Refining a Minibinder Against an Fe2OG Dioxygenase Domain Protein

Target, an Fe2OG dioxygenase domain-containing protein from Pentapetalae (possibly one domain of it): MEVFAGAMANLAELLAGILVNNLGYRKEALQDICDSSTCFLRLNRYPACPISPEMFGLVPHTDSDFLTILSQDEVGGLQLLKDSKWVAVKPNQDALIVNIGDLFQAWSNDVYKSVEHKVMANEKRERYSIAYFMCPSYDSLIGSCRSQSLIYRNFTFRDYRNQVQQDVQKLGHKVGLSRFLLR
Starting binder, a minibinder of 65 residues: RYPEIEADEVGMIIISPNFRPEFNDDGTIDVRAPSGRLIARIRLDPDVEYDIYRNEDGELVIEKV

The two are predicted to dock like this:
Amino acid sequence: MEVFAGAMANLAELLAGILVNNLGYRKEALQDICDSSTCFLRLNRYPACPISPEMFGLVPHTDSDFLTILSQDEVGGLQLLKDSKWVAVKPNQDALIVNIGDLFQAWSNDVYKSVEHKVMANEKRERYSIAYFMCPSYDSLIGSCRSQSLIYRNFTFRDYRNQVQQDVQKLGHKVGLSRFLLR
Amino acid sequence: RYPEIEADEVGMIIISPNFRPEFNDDGTIDVRAPSGRLIARIRLDPDVEYDIYRNEDGELVIEKV
Repeated sequence: MEVFAGAMANLAELLAGILVNNLGYRKEALQDICDSSTCFLRLNRYPACPISPEMFGLVPHTDSDFLTILSQDEVGGLQLLKDSKWVAVKPNQDALIVNIGDLFQAWSNDVYKSVEHKVMANEKRERYSIAYFMCPSYDSLIGSCRSQSLIYRNFTFRDYRNQVQQDVQKLGHKVGLSRFLLR
Repeated sequence: RYPEIEADEVGMIIISPNFRPEFNDDGTIDVRAPSGRLIARIRLDPDVEYDIYRNEDGELVIEKV
């Protein structure tokens, strides 16, 4: 709990390696795409919102990374979309939340699915979170680890981020991986 | 009680604009809530060069050069 960035980075590497191994690949398959220099932490504060608590939460989205390790405080507010229902993640000081991101979904050719999630503001209490994001560099080429039945075309992380930003700007929401489907 | 974050373990740290960062003489940064509560302490490695700036969204960014 005290030496935070190193612990999260080690956990992310371990979990990503397990997920890669489960697909039948060596854990080093992601090392050429991701390293510690491209990963980052985000420290978030969500103020209490007595008037419109849902207006100050984080809107539903998926993460534009490989893997996210999230530490939330005792207030909670994280909800995951499962089977068309929002499921609250109860705070647990002995646990971290692990979310698969869009890049891992593309890399795994949809074997792993990125999770849609949102954060609800609390009416009376502010809440904090610290998230670790396992990301490649902007010029990294993202493609399926599989050779058959490909779902997505190859893309750079830069192209992916630019497309997400363009869609949010023009449409008001992220579109995500569907922009990169093969025809 | 609060996480200690070693900046050299990641490429970047991004801090929401609604925190109150305080830069200390010993190379640490205290990340405080508006209430004054210490939420995290970031330790900069003296052997590492950092760019520290606010981005277009007002977030404080600490990036390894």

Enzymes of this family use iron and 2-oxoglutarate to oxidize their substrates. The structures and the outcomes below are computed, not measured: each reported effect rests on how a structure prediction model rates the interface.

The site centers on a target strand running from Cys39 to Arg45. The binder lays its own strand 2 against it, and backbone hydrogen bonds from binder Gly11, Met12, Ile14 and Ser16 reach target Ser36, Cys39, Leu41 and Leu43. Around this core, binder Pro3 and Ile5 cover the target's Phe4, Ile130, Leu41 and Leu43, while binder Phe19, Ala33, Pro34 and Ile39 meet its Tyr128 and Arg45. Binder Glu59 forms a salt bridge with target Arg42. Each mutant below is compared with the working design, the best binder so far.

The first mutant carries two swaps, Gly11 to Asn and Met12 to Pro, where a loop runs into strand 2. Gly11 makes backbone hydrogen bonds with target Ser36 and Cys39, and Met12 makes one with Leu41. In terms of binding the target, the pair presumably makes the binder inferior to the working design, which stays as it was. Asn11 keeps the bond to Cys39 but loses the one to Ser36, and its side chain bonds to the backbone of Ser37 instead. Pro12 keeps its bond to Leu41 and touches Phe40. The lost backbone bond may be part of the cost, though the two swaps cannot be separated.

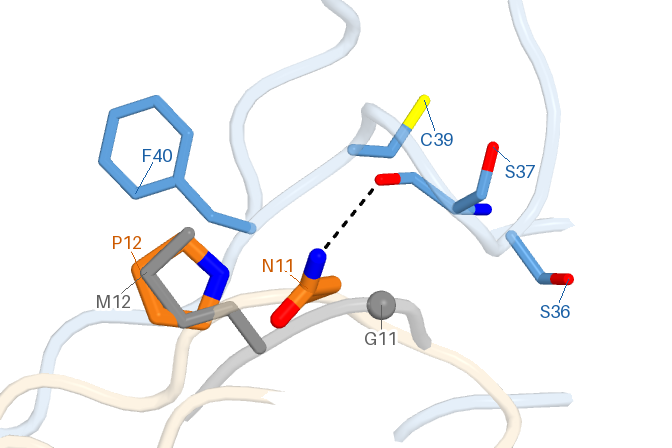
Gly11 to Asn and Met12 to Pro, with the old side chains gray, the new ones orange and the target's Ser36, Ser37, Cys39 and Phe40 blue. In every panel, a dashed line is a polar contact in that particular model; the description keeps to bonds found in a majority of the models.

The next mutant has a single swap, Phe19 to Leu, in a binder loop. Phe19 lies against target Leu43, Asn44, Arg45 and Tyr128. Per the model, the swap probably enhances recognition of the target, and Leu19 enters the working design. It still covers Leu43, Arg45 and Tyr128 but leaves Asn44. A smaller aliphatic side chain perhaps suits this mostly nonpolar patch better than a bulky ring beside a polar asparagine. Nearby, the Glu9 side chain now hydrogen bonds to the backbone of target Gly6.

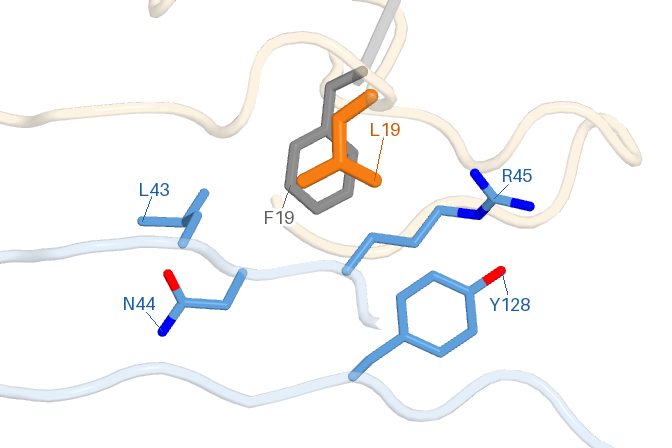
Phe19 to Leu, beside the target's Leu43, Asn44, Arg45 and Tyr128.

Now Glu4 becomes Asp and Leu19 becomes Phe. Glu4, on strand 1, holds target Phe4 through a backbone hydrogen bond; Leu19 has the contacts just described. What this double mutant does to predicted binding, relative to the working design, is reduce it, so neither swap is kept. Asp4 retains the backbone bond. Phe19 touches Asn44 again, and the side chain of Asn18 loses its hydrogen bond to the backbone of target Arg45. The result agrees with the previous mutant's preference for leucine at 19, although Asp4 may contribute.

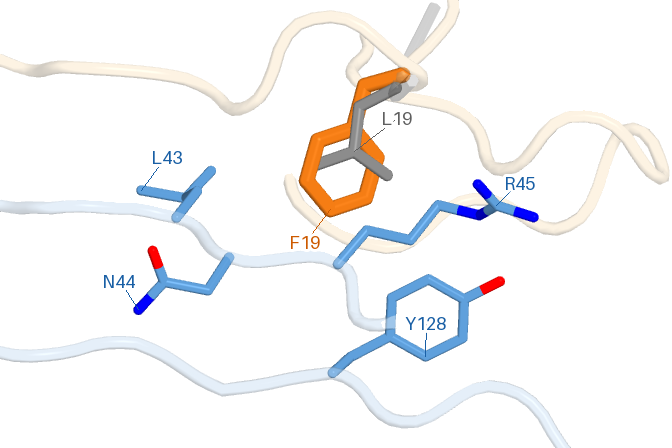
Leu19 to Phe, beside the target's Leu43, Asn44, Arg45 and Tyr128.

Another mutant combines Gly11 to Leu with Pro34 to Glu. Gly11 has its two backbone bonds to target Ser36 and Cys39, and Pro34, in a loop, rests on Arg45. The model flags the pair as probably much looser than the working design, which is unchanged. Leu11 keeps both backbone bonds and adds contact with Thr38. Glu34 has only slight contact with Arg45 and Tyr128, and Asn18 again loses its bond to Arg45. The damage visible in the contacts lies around Arg45, which hints at position 34 without clearing Leu11.

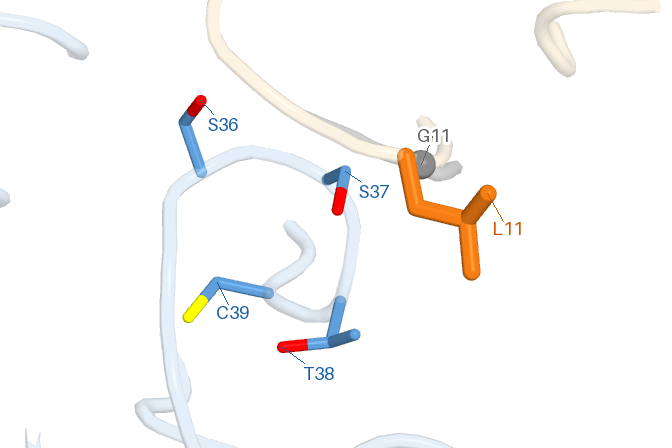
Gly11 to Leu, beside the target's Ser36, Ser37, Thr38 and Cys39.

Next come Ser16 to Asp and Ala40 to Glu. Ser16 hydrogen bonds with target Leu43 through its backbone and also through its side chain, and it touches Asn44. Ala40, on strand 5, only grazes Leu43 and Ile130. Our model suggests that this pair hinders recognition of the target, and both swaps are dropped. The binder settles in a different pose. Asp16 is left with a faint contact to Asp94, while the Glu40 side chain bonds to the backbone of target residues Met1 to Phe4 and lies close to Glu2. Both new acids end up near target acids, a likely source of repulsion.

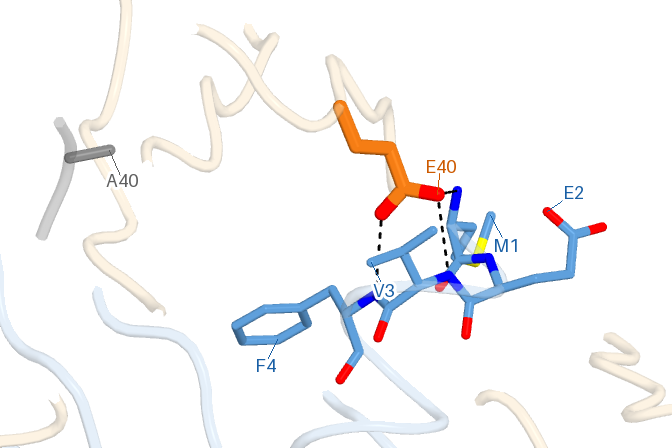
Ala40 to Glu, beside the target's Met1, Glu2, Val3 and Phe4, with the old binder laid onto the new pose.

Glu4 to Val and Ser16 to Leu are paired in the following mutant. Glu4 supplies the backbone bond to target Phe4, and Ser16 the two bonds to Leu43. In terms of binding the target, these swaps presumably make the binder far inferior to the working design, which carries on unaltered. Val4 loses its backbone bond and only skims Met1, Glu2 and Phe4. Leu16 touches Leu43 but has none of the serine's hydrogen bonds. Greasy contact seems a poor exchange for those bonds, whichever swap costs more.

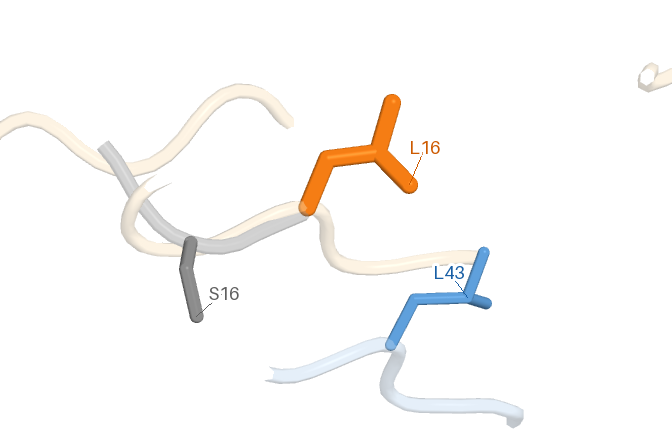
Ser16 to Leu, beside the target's Leu43, with the old binder laid onto the new pose.

The next pair is Tyr2 to His and Pro34 to Met. Tyr2, in the loop near the start of the chain, has no steady contact with the target; Pro34 rests on Arg45. Per the model, the pair probably impairs recognition of the target severely, and the working design stands. His2 also makes no steady contact. Met34 scarcely meets Arg45 and Tyr128, the pose shifts, and Asn18 loses its bond to Arg45. Since position 2 touches nothing before or after, the loss of proline is the likelier cause.

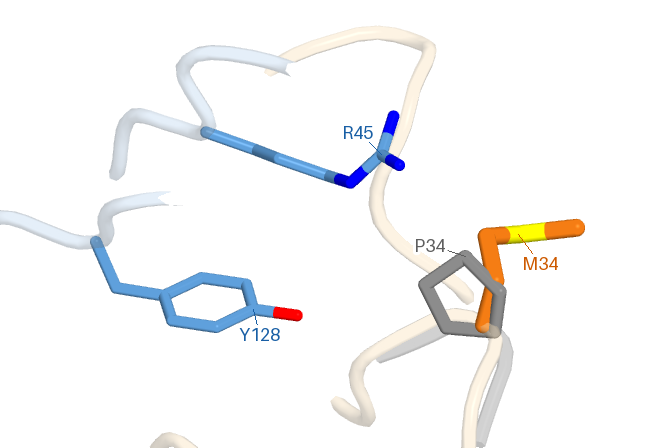
Pro34 to Met, beside the target's Arg45 and Tyr128.

Here Ile5 becomes Met and Ser16 becomes Leu. Ile5, on strand 1, fills against target Leu41 and Leu43, and Ser16 has its paired bonds to Leu43. What this mutant does to predicted binding, relative to the working design, is reduce it drastically; neither swap is retained. The model cannot place this binder with confidence, so there are no new contacts to interpret. Leu16 would lack the polar group of serine, which may matter, but Met5 could be equally responsible.

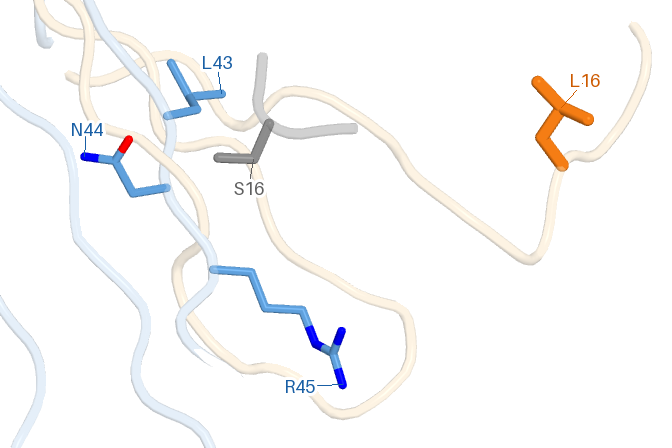
Ser16 to Leu, beside the target's Leu43, Asn44 and Arg45, with the mutant laid onto the earlier design's pose.

Tyr2 to Phe and Glu9 to Asp follow. Tyr2 still has no steady contact, while Glu9, in the loop before strand 2, touches target Gly6 and bonds to its backbone through the side chain. The model flags the pair as probably indistinguishable from the working design, which is left as it is. Asp9 keeps the bond and the contact with Gly6 and also touches Ala5. Asp has the same charge as Glu on a shorter side chain, which fits the small change.

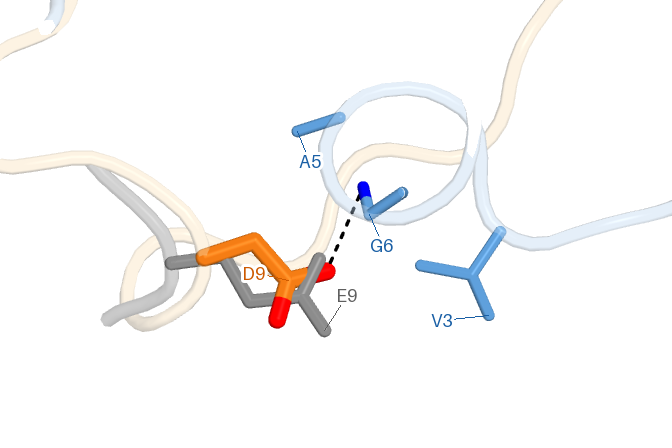
Glu9 to Asp, beside the target's Val3, Ala5 and Gly6.

Two swaps in nonpolar contacts come next, Pro3 to Lys and Ile13 to Phe. Pro3 sits in a loop against target Phe4 and Ile130, and Ile13, on strand 2, lies against Leu41. Our model suggests that the pair strongly hinders recognition of the target, and the working design remains. No trustworthy pose results, so the new contacts are unknown. A charged lysine is probably unwelcome between Phe4 and Ile130, though the bulkier Phe13 may share the blame.

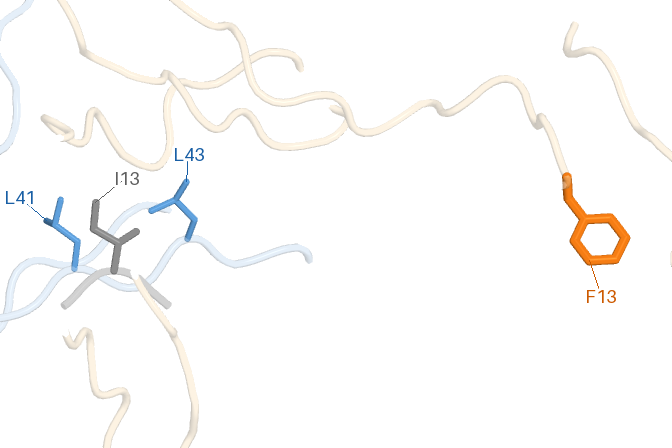
Ile13 to Phe, beside the target's Leu41 and Leu43, with the mutant laid onto the earlier design's pose.

The next mutant joins Gly11 to Pro with Asn18 to Gln. Gly11 contributes the backbone bonds to target Ser36 and Cys39; the Asn18 side chain bonds to the backbone of Arg45 and touches that residue. In terms of binding the target, the pair presumably makes the binder far inferior to the working design, which is kept. Pro11 touches Ser37 and Cys39 but loses both backbone bonds. Gln18 bonds to Arg45 and also reaches Pro47. Proline's limited ability to form backbone hydrogen bonds is a plausible reason.

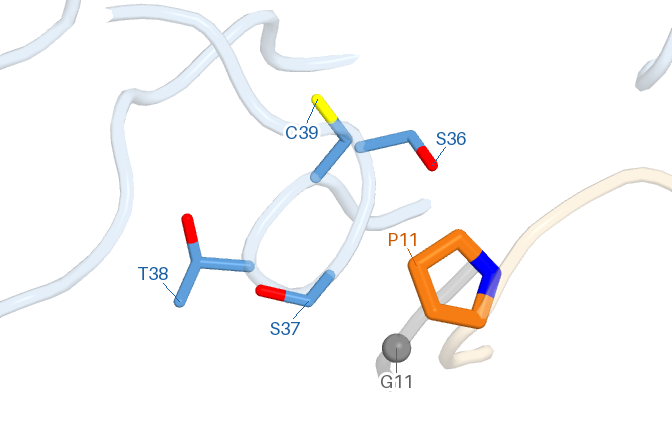
Gly11 to Pro, beside the target's Ser36, Ser37, Thr38 and Cys39.

Ile14 to Val and Glu59 to Asp make up another mutant. Ile14, on strand 2, bonds through its backbone to target Leu41 and Leu43 and covers Phe40 and Arg42. Glu59, on strand 7, pairs with Arg42. Per the model, these swaps probably enhance recognition of the target, and both join the working design. Val14 keeps its backbone bonds and its contact with Arg42 but leaves Phe40. Asp59 preserves the salt bridge. The essential interactions survive, but the contacts do not explain the gain.

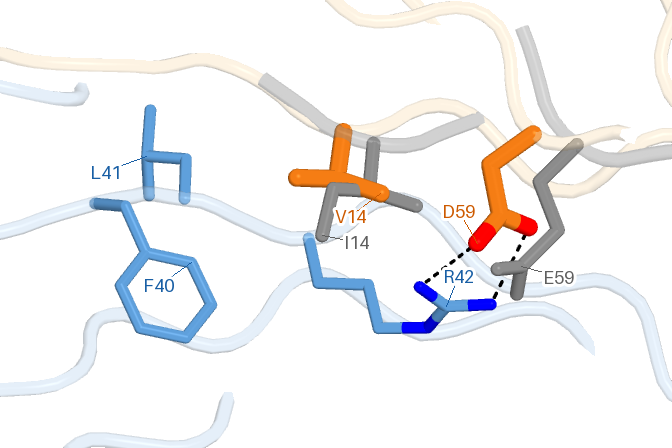
Ile14 to Val and Glu59 to Asp, beside the target's Phe40, Leu41 and Arg42.

With those two in place, the next swaps are Pro3 to Phe and Asn18 to Pro. Pro3 touches target Phe4 and Ile130, and Asn18 bonds to the backbone of Arg45. What this mutant does to predicted binding, relative to the working design, is reduce it greatly, so both swaps are discarded. Once more the model gives no reliable placement. Pro18 cannot replace the side-chain hydrogen bond of Asn18, a probable handicap, while the effect of Phe3 stays unresolved.

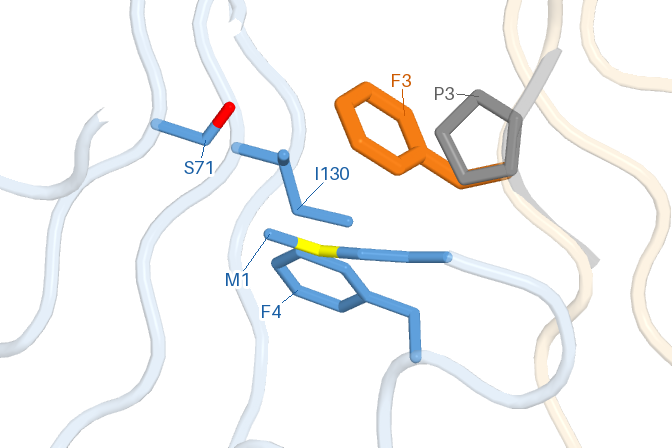
Pro3 to Phe, beside the target's Met1, Phe4, Ser71 and Ile130.

The nonpolar strands change again with Ile5 to Leu and Ile13 to Phe. Ile5 lies on target Leu41, and Ile13 has light contact with Leu41 and Leu43. The model flags the pair as probably looser than the working design, which continues unchanged. Leu5 now meets Phe4 and Leu43, Phe13 lies on Leu41, and Val10 gains Cys39 and Phe40. Glu9 gives up its bond to Gly6 and touches Ala9. Several contacts are gained, so the contact pattern alone does not account for the loss.

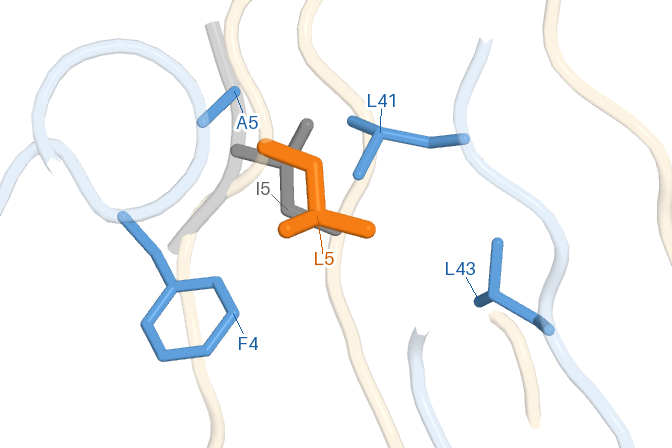
Ile5 to Leu, beside the target's Phe4, Ala5, Leu41 and Leu43.

Glu9 to Gln and Ile62 to Val are tried together. Glu9 touches target Ala5 and Gly6 and bonds to the backbone of Gly6; Ile62, on strand 7, has no steady contact. Our model suggests that the pair enhances recognition of the target, and both swaps are adopted. Gln9 still covers Ala5 and Gly6 but loses the hydrogen bond, Val62 remains without steady contact, and the neighboring Glu6 now touches Val3. Gln9 removes a negative charge, which may help, but the contacts do not settle the matter.

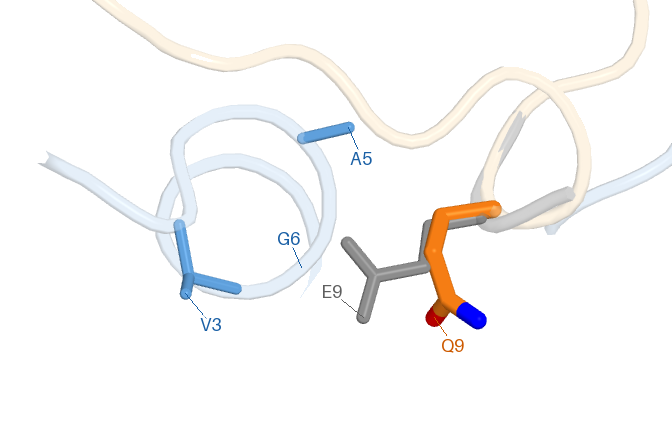
Glu9 to Gln, beside the target's Val3, Ala5 and Gly6.

This last mutant is the best design overall, predicted to be far better than the start. It differs by Ile14 to Val, Phe19 to Leu, Glu9 to Gln, Glu59 to Asp and Ile62 to Val.

Final binder: RYPEIEADQVGMIVISPNLRPEFNDDGTIDVRAPSGRLIARIRLDPDVEYDIYRNEDGDLVVEKV

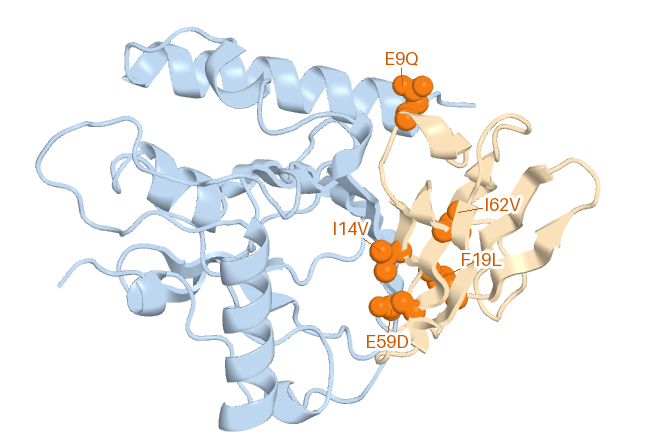
The whole final complex, with the target pale blue, the binder pale orange and the side chains that differ from the start shown as orange spheres.

What this target wants, as far as the predictions go, is a strand laid neatly along Cys39 to Arg45, with modest side chains around it. They favor Gly at binder position 11, where Asn, Leu and Pro all fare worse, and Ser at 16, where Asp and Leu do. Each of those swaps came with a partner, so the cause is never isolated. Beside Arg45, they favor Pro at 34 over Glu or Met, and Asn at 18 over Gln or Pro, with the same doubt.

The clearest lesson is at position 19, where Leu alone improves on Phe against Leu43, Arg45 and Tyr128. Pro3, Ile5 and Ile13 fill the nonpolar ground near Phe4, Leu41, Leu43 and Ile130, and every mutant that alters them is predicted to be worse. Extra bulk or a charge there looks risky. An acid at 59 suits Arg42, and Asp serves well there alongside Val14. At 9, near Ala5 and Gly6, Asp is about as good as Glu, while Gln appears in the better final pair. The predictions also favor avoiding new acids near the target's Glu2 and Asp94, and avoiding swaps that give up backbone hydrogen bonds for a little more nonpolar contact.